Edits to a nanobody against an Omp19 domain protein

The target is an alkaline proteinase inhibitor/outer membrane lipoprotein Omp19 domain-containing protein from Paracoccaceae, possibly a single domain of it: MRALLALLLLAAAPLSAQTIPTDLQGQWSGEGSQRGGTAWRIDIDLDADSGVAFYPGEAPCTARWRFQTGLEPFAFFSAAGHEQIVTGHEHCIDGLGLFLRMGTDGALVVEWRGEDGVPMAIARLARG

The starting nanobody, numbered sequentially rather than by an antibody scheme, is: EVQLVESGGGLVQAGGSLRLSCVASGIIKKLIALAWYRQPPGNERDWVATILGSKTYYADSVKGRFTVSRDNAKNTLYLQMNSLEPEDTATYYCWDVRNDIWGQGTLVTVSS

Predicted structure:
């Protein structure tokens, strides 16, 4: 029964509001890529505790980002959370983990990760 | 409590124009990520347009005819609809994407 409790703990971590670093806040846009080499556009707006992502195209997706304390507390990333796809589920994977940091060139680096912790997508975004 | 209220709907002949407004109450911050959706009679809601920061996006069916804009001083989102067609008949909703708040809708009827 301990294995069932461990699985429930892994699945049950709710998103809770956290303040993300001010340097990450604001509007960002650019191109992401995923395993298998598919590239796509993304535009985001980040405020202190949440974000909105829009994936434009013929079949667009809209997502909400929620940031949670304790997922990545000062390792390689400055903020971490989860993506909820709110429209366009047939084109976008729901529920991926999000891991954010500032690059040395001022880009916002975003990694999308599955439940196994494996990176599935990455983007380097510019302000605007 | 935050509310969105749409207005400006009505009956218009094909080829006509309407401007819809969506006024936010109780929100004191910038309206950054907002969208227009429409629900034709007997159908599901369809995406119309999104504004995110300074960027705007449109469904193919409305590109070149509809323009979304924002007046932050009035906490108002606009949808200018030109060259209206009978297929544009729907209840139009605005949506605050971040907070998941929908307005109650405003009906647009385009007669042939």
């Amino acid at each position: 029964m301990r294995a069932l409790l461990a699985l429930l703990l892994l699945a049950a971590a709710p998103l809770s509001a956290q303040t993300i670093p001010t340097d990450l806040q604001g509007q960002w846009s650019g191109e992401g890529s995923q395993r298998g080499g598919t590239a796509w556009r993304i535009d985001i707006d980040l405020d202190a505790d949440s974000g909105v992502a829009f994936y434009p195209g013929e079949a667009p997706c809209t997502a909400r980002w929620r940031f949670q304390t304790g997922l990545e507390p000062f390792a390689f990333f400055s903020a971490a959370g989860h993506e909820q796809i709110v429209t366009g589920h047939e084109h976008c994977i729901d529920g991926l983990g999000l891991f954010l940091r500032m690059g040395t060139d001022g880009a916002l680096v975003v990694e999308w990760r599955g439940e196994d912790g494996v990176p599935m997508a990455i983007a380097r975004l510019a302000r605007g | 409590e935050v509310q969105l209220v749409e207005s400006g709907g009505g009956l218009v002949q094909a080829g006509g124009s309407l401007r819809l407004s969506c006024v936010a109450s109780g929100i004191i911050k910038k309206l950054i990520a907002l969208a227009w959706y429409r629900q034709p009679p007997g159908n599901e809601r369809d995406w119309v347009a999104t504004i995110l920061g300074s960027k705007t996006y449109y469904a193919d069916s409305v590109k070149g005819r509809f323009t979304v804009s924002r007046d932050n001083a009035k906490n108002t989102l606009y949808l200018q609809m030109n060259s209206l067609e009978p297929e544009d008949t729907a209840t139009y909703y605005c949506w605050d994407v971040r907070n998941d708040i929908w307005g109650q809708g405003t009906l647009v009827t385009v007669s042939s």

All structures and outcomes here are computed predictions, not measurements.

What happens when the binder takes I32F and S54T? Ile32 in CDR1 rests against the target's Asp45, and Ser54 in CDR2 grazes its Gln27. Predicted binding is weaker, so the starting design stays. Both new side chains make only glancing contact, and the binder's Arg98 loses a salt bridge to the target's Asp47. A bulky ring may fit poorly beside Asp45.

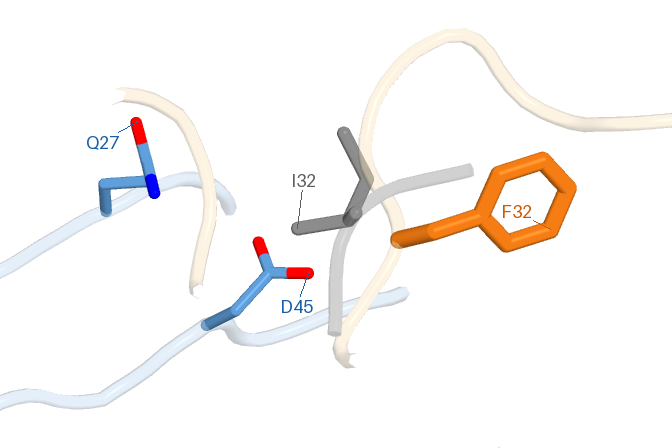
I32F near the target's Gln27 and Asp45, with the old side chain gray, the new one orange and target residues blue. Dashes in these pictures mark polar contacts in a single prediction; only those that persist from model to model count as bonds in the text.

How do Y57L and R98F fare? Tyr57 in CDR2 hydrogen-bonds to the target's Asp43 and lies against Phe54 and Pro56. Arg98 in CDR3 forms salt bridges with the target's Asp45 and Asp47 and hydrogen-bonds to Ser50. The pair is predicted to diminish binding sharply, and no reliable pose emerges. Phenylalanine cannot pair with acids, and leucine offers no flat ring, so either could matter.

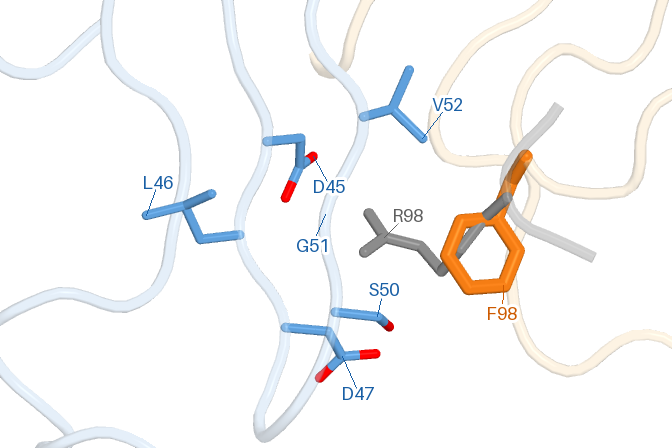
R98F among the target's Asp45, Asp47, Ser50 and Val52.

What about T50V with D100G? Thr50 in CDR2 touches the target's Phe54, and Asp100 in CDR3 forms a salt bridge with its Arg64. This design comes out far behind in the prediction, with its placement uncertain. Glycine removes the side chain facing Arg64 and may loosen the loop, though the lost threonine hydroxyl could also count.

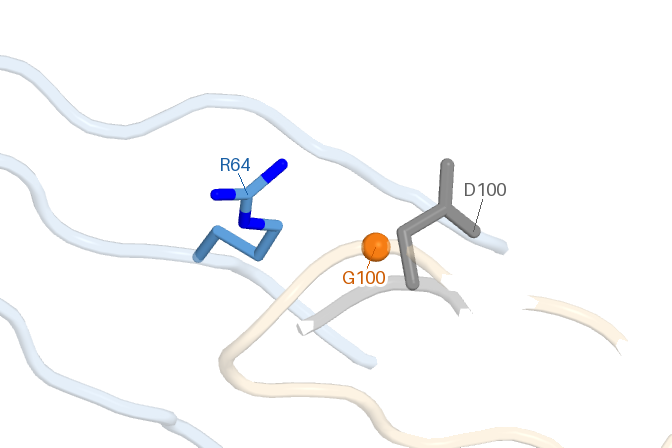
D100G beside the target's Arg64.

What do I32T and Y57F do? Ile32 meets the target's Asp45 with a nonpolar side chain, while Tyr57 offers its hydroxyl to Asp43. The edits are expected to enhance affinity, making this the best design so far. Thr32 hydrogen-bonds to Asp45, plausibly a better match for an acid. Phe57 keeps the ring contacts, and the binder's Lys55 gains a salt bridge to the target's Asp43 and a hydrogen bond to Ser29.

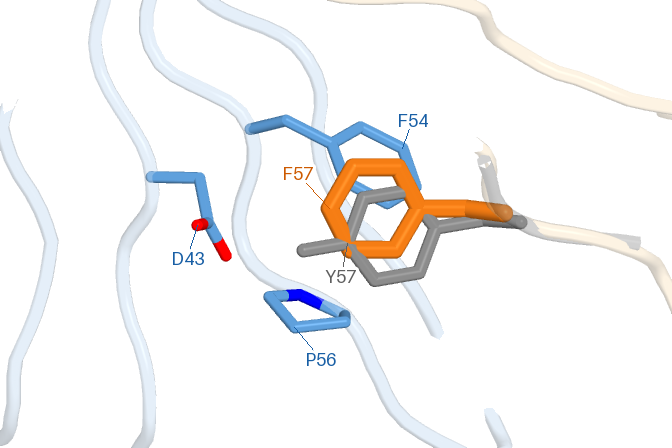
Y57F against the target's Asp43, Phe54 and Pro56.

On this new base, what follows from F57Y and R98I? Phe57 covers the target's Asp43, Phe54 and Pro56, and Arg98 pairs with Asp45 and Asp47. Predicted binding is much weaker. Tyr57 regains its hydrogen bond to Asp43. Ile98 still touches the target's Val52 and makes backbone hydrogen bonds, but both salt bridges vanish, which is the likelier cause.

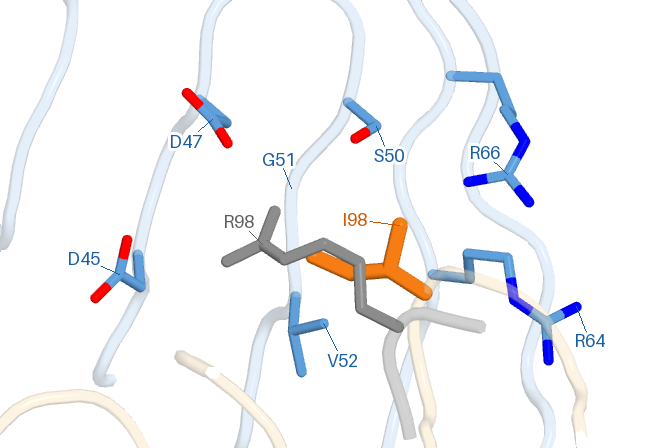
R98I among the target's Asp45, Asp47, Val52, Arg64 and Arg66.

How does the binder respond to L52K and R98N? Leu52 in CDR2 lies across the target's Asp43, Ile44, Asp45 and Val52, while Arg98 engages Asp45 and Asp47. The change is expected to reduce affinity greatly, and the pose is unresolved. Asparagine lacks arginine's reach and charge, and lysine may be awkward to bury in leucine's place.

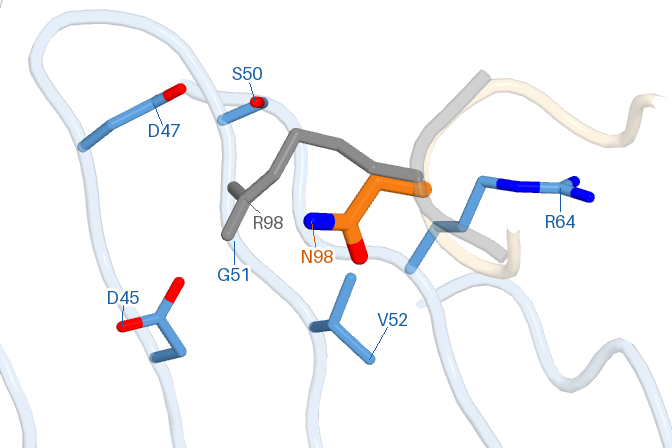
R98N, laid onto the earlier design's pose, near the target's Asp45, Asp47 and Ser50.

What comes of G53L and D100M? Gly53 in CDR2 only skims the target's Gln27, and Asp100 pairs with its Arg64. The prediction puts this design far behind. Leu53 reaches the target's Gln27 and Asp45, and Met100 touches Arg64 and Val86, but the salt bridge goes, along with several hydrogen bonds elsewhere. The added bulk may displace both loops.

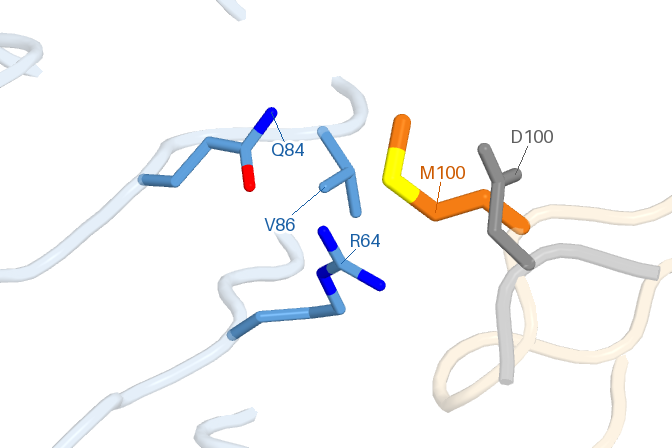
D100M near the target's Arg64, Gln84 and Val86.

How do L52I and D100N compare? Leu52 spans the target's strand from Asp43 to Asp45, and Asp100 balances the charge of Arg64. Predicted binding is about the same, so neither edit is kept. Ile52 shifts to the target's Phe54, and Asn100 touches Arg64 without a salt bridge. Unless the edits offset each other, size may matter more than charge at position 100.

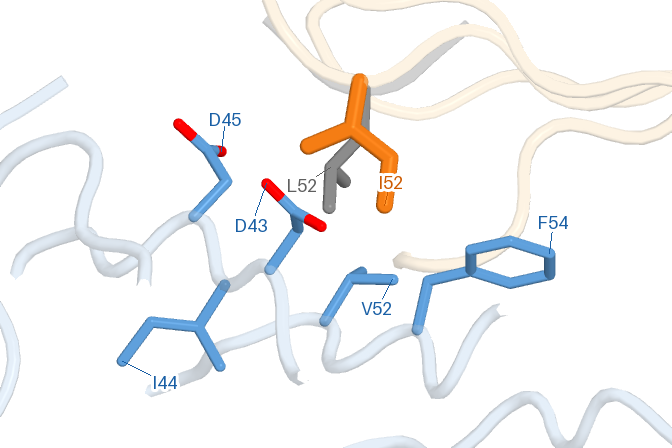
L52I near the target's Asp43, Ile44, Asp45, Val52 and Phe54.

What is the effect of L52V and F57P? Leu52 and Phe57 both touch the target's Asp43, and the ring also covers Phe54 and Pro56. The pair is predicted to diminish binding greatly. Val52 in the binder keeps most of leucine's contacts, but Pro57 retains only Phe54, and the binder's Lys55 loses its links to the target's Ser29 and Asp43. Proline probably covers too little and may distort the backbone.

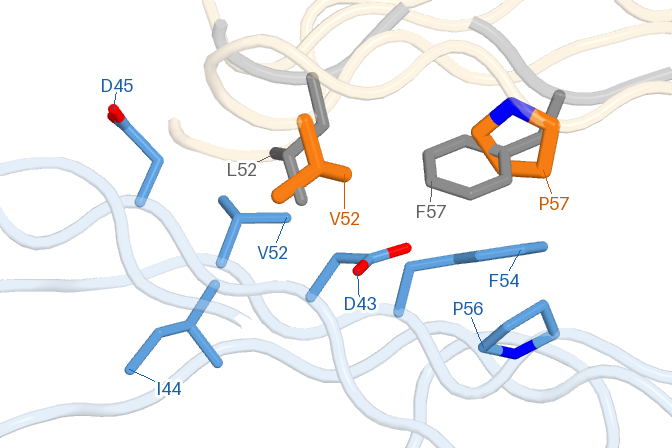
L52V and F57P facing the target's Asp43, Ile44, Phe54 and Pro56.

What happens with V97L and R98K? Val97 in CDR3 touches the target's Val52 and hydrogen-bonds through its backbone to Arg64, while Arg98 bonds to Asp45, Asp47 and Ser50. This design comes out behind in the prediction. Leu97 adds contact with the target's Thr62. Lys98 keeps both salt bridges but loses the hydrogen bonds to Ser50 and the Asp45 backbone, suggesting that charge alone cannot replace arginine.

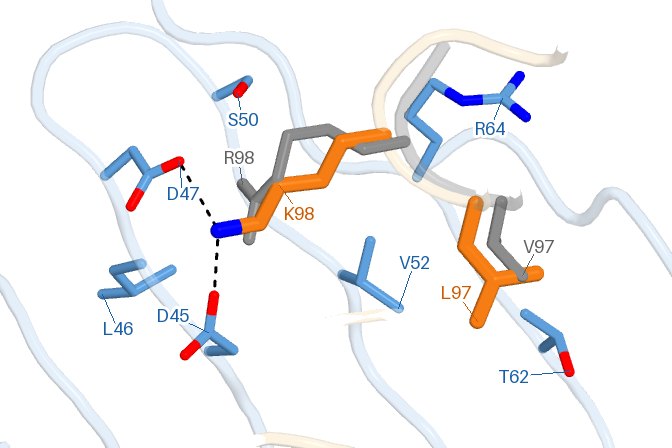
R98K and V97L near the target's Asp45, Asp47, Ser50, Val52 and Thr62.

And K55E with R98Q? Lys55 in CDR2 bonds to the target's Ser29, Asp43 and the backbone of Gly128, and Arg98 pairs with Asp45 and Asp47. Predicted binding is far weaker, with no dependable pose. Removing two positive charges and adding a negative one probably suits this acidic surface badly.

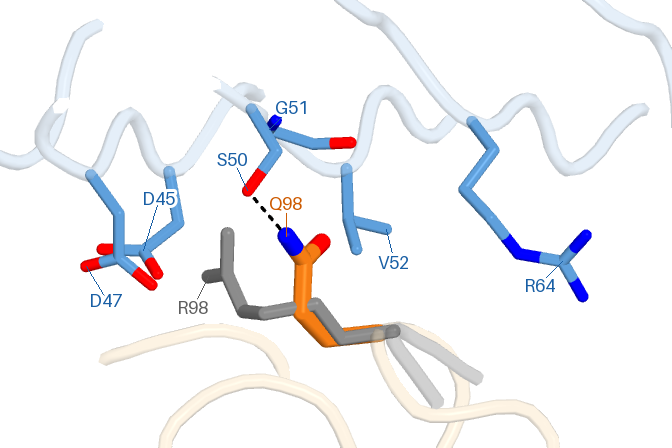
R98Q near the target's Asp45, Asp47 and Ser50.

Where do T50S and V97I lead? Thr50 now just brushes the target's Phe54, and Val97 contacts its Val52 and Arg64. The edits are expected to reduce affinity. Ile97 adds the target's Thr62 and Ser50 in the binder stays marginal, while the binder's Leu52 slips off Ile44 and Asp45 toward Phe54. A small shift of CDR2 may be responsible.

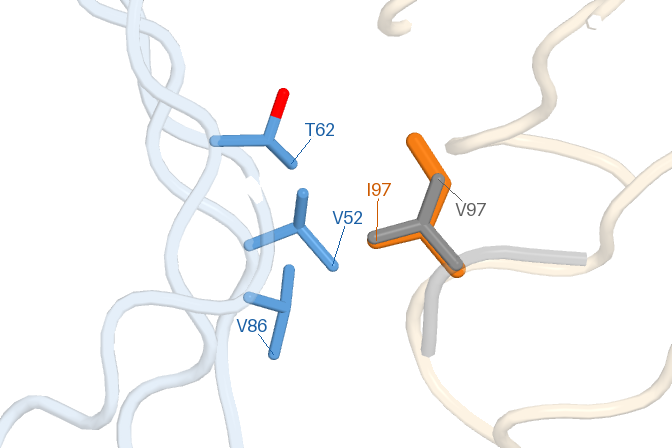
V97I beside the target's Val52, Thr62 and Val86.

What do L52I and K55N bring? Leu52 lies along the target's Asp43 to Asp45, and Lys55 links to Ser29, Asp43 and Gly128. Together they are predicted to boost binding, and this becomes the best design so far. Ile52 touches the target's Asp43, Ile44 and Phe54, while Asn55 hydrogen-bonds to Asp43. A compact polar side chain may fit better here, although the contacts do not clearly explain the gain.

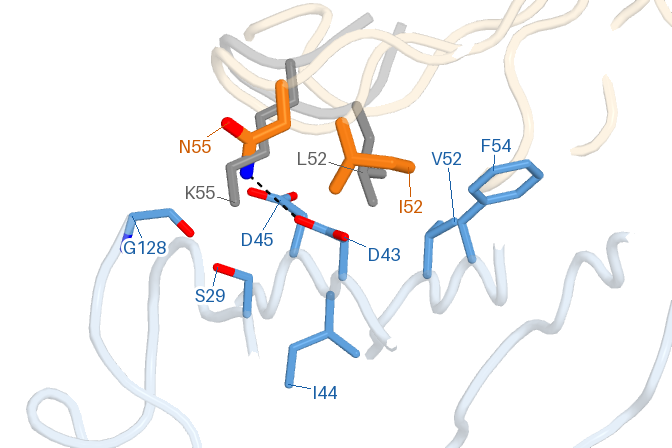
L52I and K55N near the target's Ser29, Asp43, Ile44, Phe54 and Gly128.

With those carried forward, how do I28T and V97I fare? Ile28 in CDR1 has no lasting contact, and Val97 now touches the target's Val52, Thr62 and Arg64. Predicted binding is stronger, so both edits join the best design so far. Thr28 stays off the target and Ile97 keeps valine's partners, but the binder's Lys29 gains a salt bridge to the target's Asp47. CDR1 may have settled differently. V97I was also in a weaker design, so its own share is unclear.

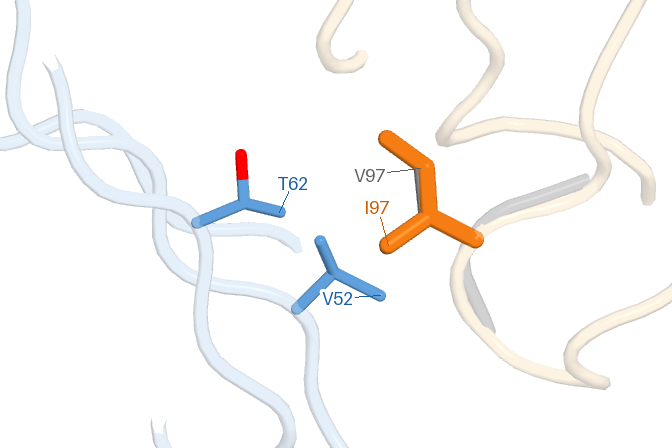
V97I against the target's Val52 and Thr62.

What about S54T and F57Y? The binder's Ser54 grazes the target's Gln27, and Phe57 covers its Asp43, Phe54 and Pro56. The design comes out level in the prediction and is not kept. Thr54 remains peripheral, and Tyr57 adds a hydrogen bond to Asp43 with the ring contacts intact. The ring seems to matter more than the hydroxyl.

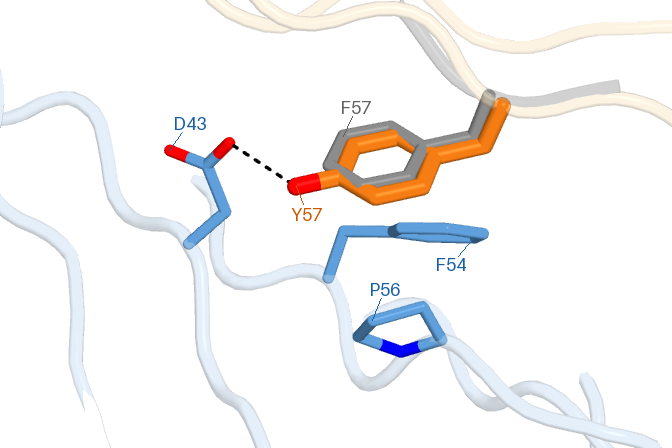
F57Y against the target's Asp43, Phe54 and Pro56.

What if F57Y comes with N99R? Phe57 has the same three partners, and Asn99 in CDR3 makes no consistent contact. Expected affinity is essentially unchanged, and the best design so far stands. Tyr57 again bonds to the target's Asp43, while Arg99 finds no steady partner, so its charge probably contributes little.

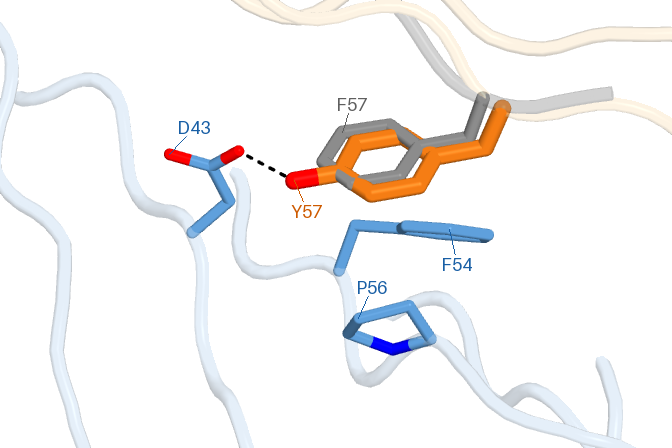
F57Y beside the target's Asp43, Phe54 and Pro56.

And if F57Y comes with D100E? Phe57 rests on the same patch, and Asp100 pairs with the target's Arg64. Predicted binding is weaker. Tyr57 behaves as before and Glu100 keeps the salt bridge, but the binder's Asp60 now sits near the target's like-charged Glu58. Since tyrosine appeared harmless twice, the longer glutamate is the likelier cause, perhaps by nudging the pose.

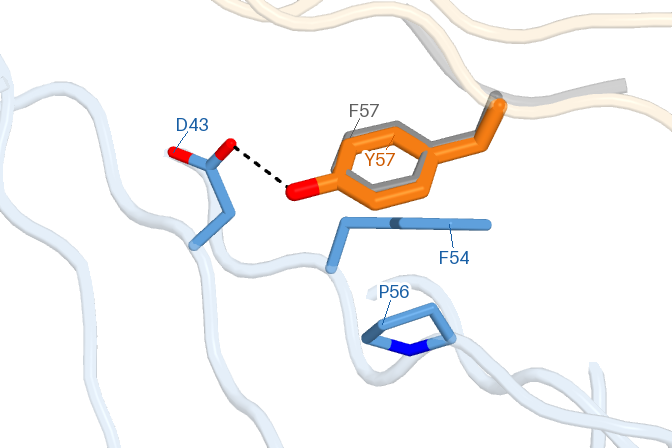
F57Y near the target's Asp43, Phe54 and Pro56.

The best design overall carries I28T, I32T, L52I, K55N, Y57F and V97I, and comes out far ahead of the start in the prediction, with a confidently modelled interface: EVQLVESGGGLVQAGGSLRLSCVASGITKKLTALAWYRQPPGNERDWVATIIGSNTFYADSVKGRFTVSRDNAKNTLYLQMNSLEPEDTATYYCWDIRNDIWGQGTLVTVSS

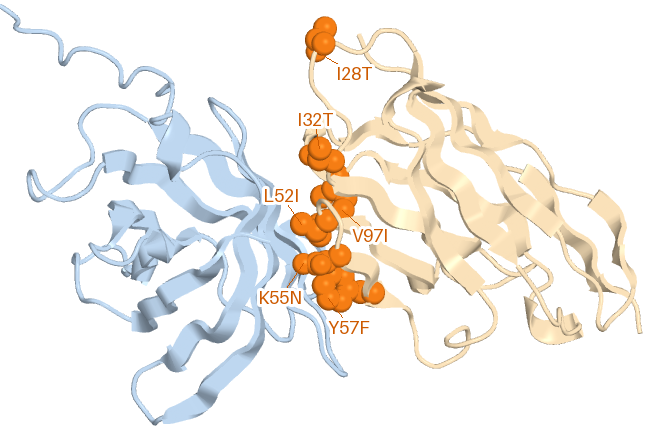
The whole final complex, with the target pale blue, the binder pale orange and side chains that differ from the start as orange spheres.

The predictions favor a binder that meets this target's acids with positive or polar groups. Arginine at binder position 98 appears central, engaging the target's Asp45, Asp47 and Ser50, and every design that replaces it falls behind. Lys29 pairs with the target's Asp47 and Asp49, while the small polar Thr32 and Asn55 hydrogen-bond to its Asp45 and Asp43.

The nonpolar contacts favor phenylalanine or tyrosine at binder position 57, over the target's Phe54 and Pro56, and branched side chains at 52 and 97. The binder's Trp47 and Trp95, never edited, cover the target's Phe54 and Pro60, and its Thr62, Val86 and Thr87, respectively. Position 100 suits a short aspartate, or perhaps asparagine, against the target's Arg64.

Because edits came in pairs, individual blame is tentative, but the predictions argue against losing Arg98 or the ring at 57, replacing Thr50, adding bulk at 32 or 53, placing lysine at 52 or an acid at 55, and using glycine or a long side chain at 100.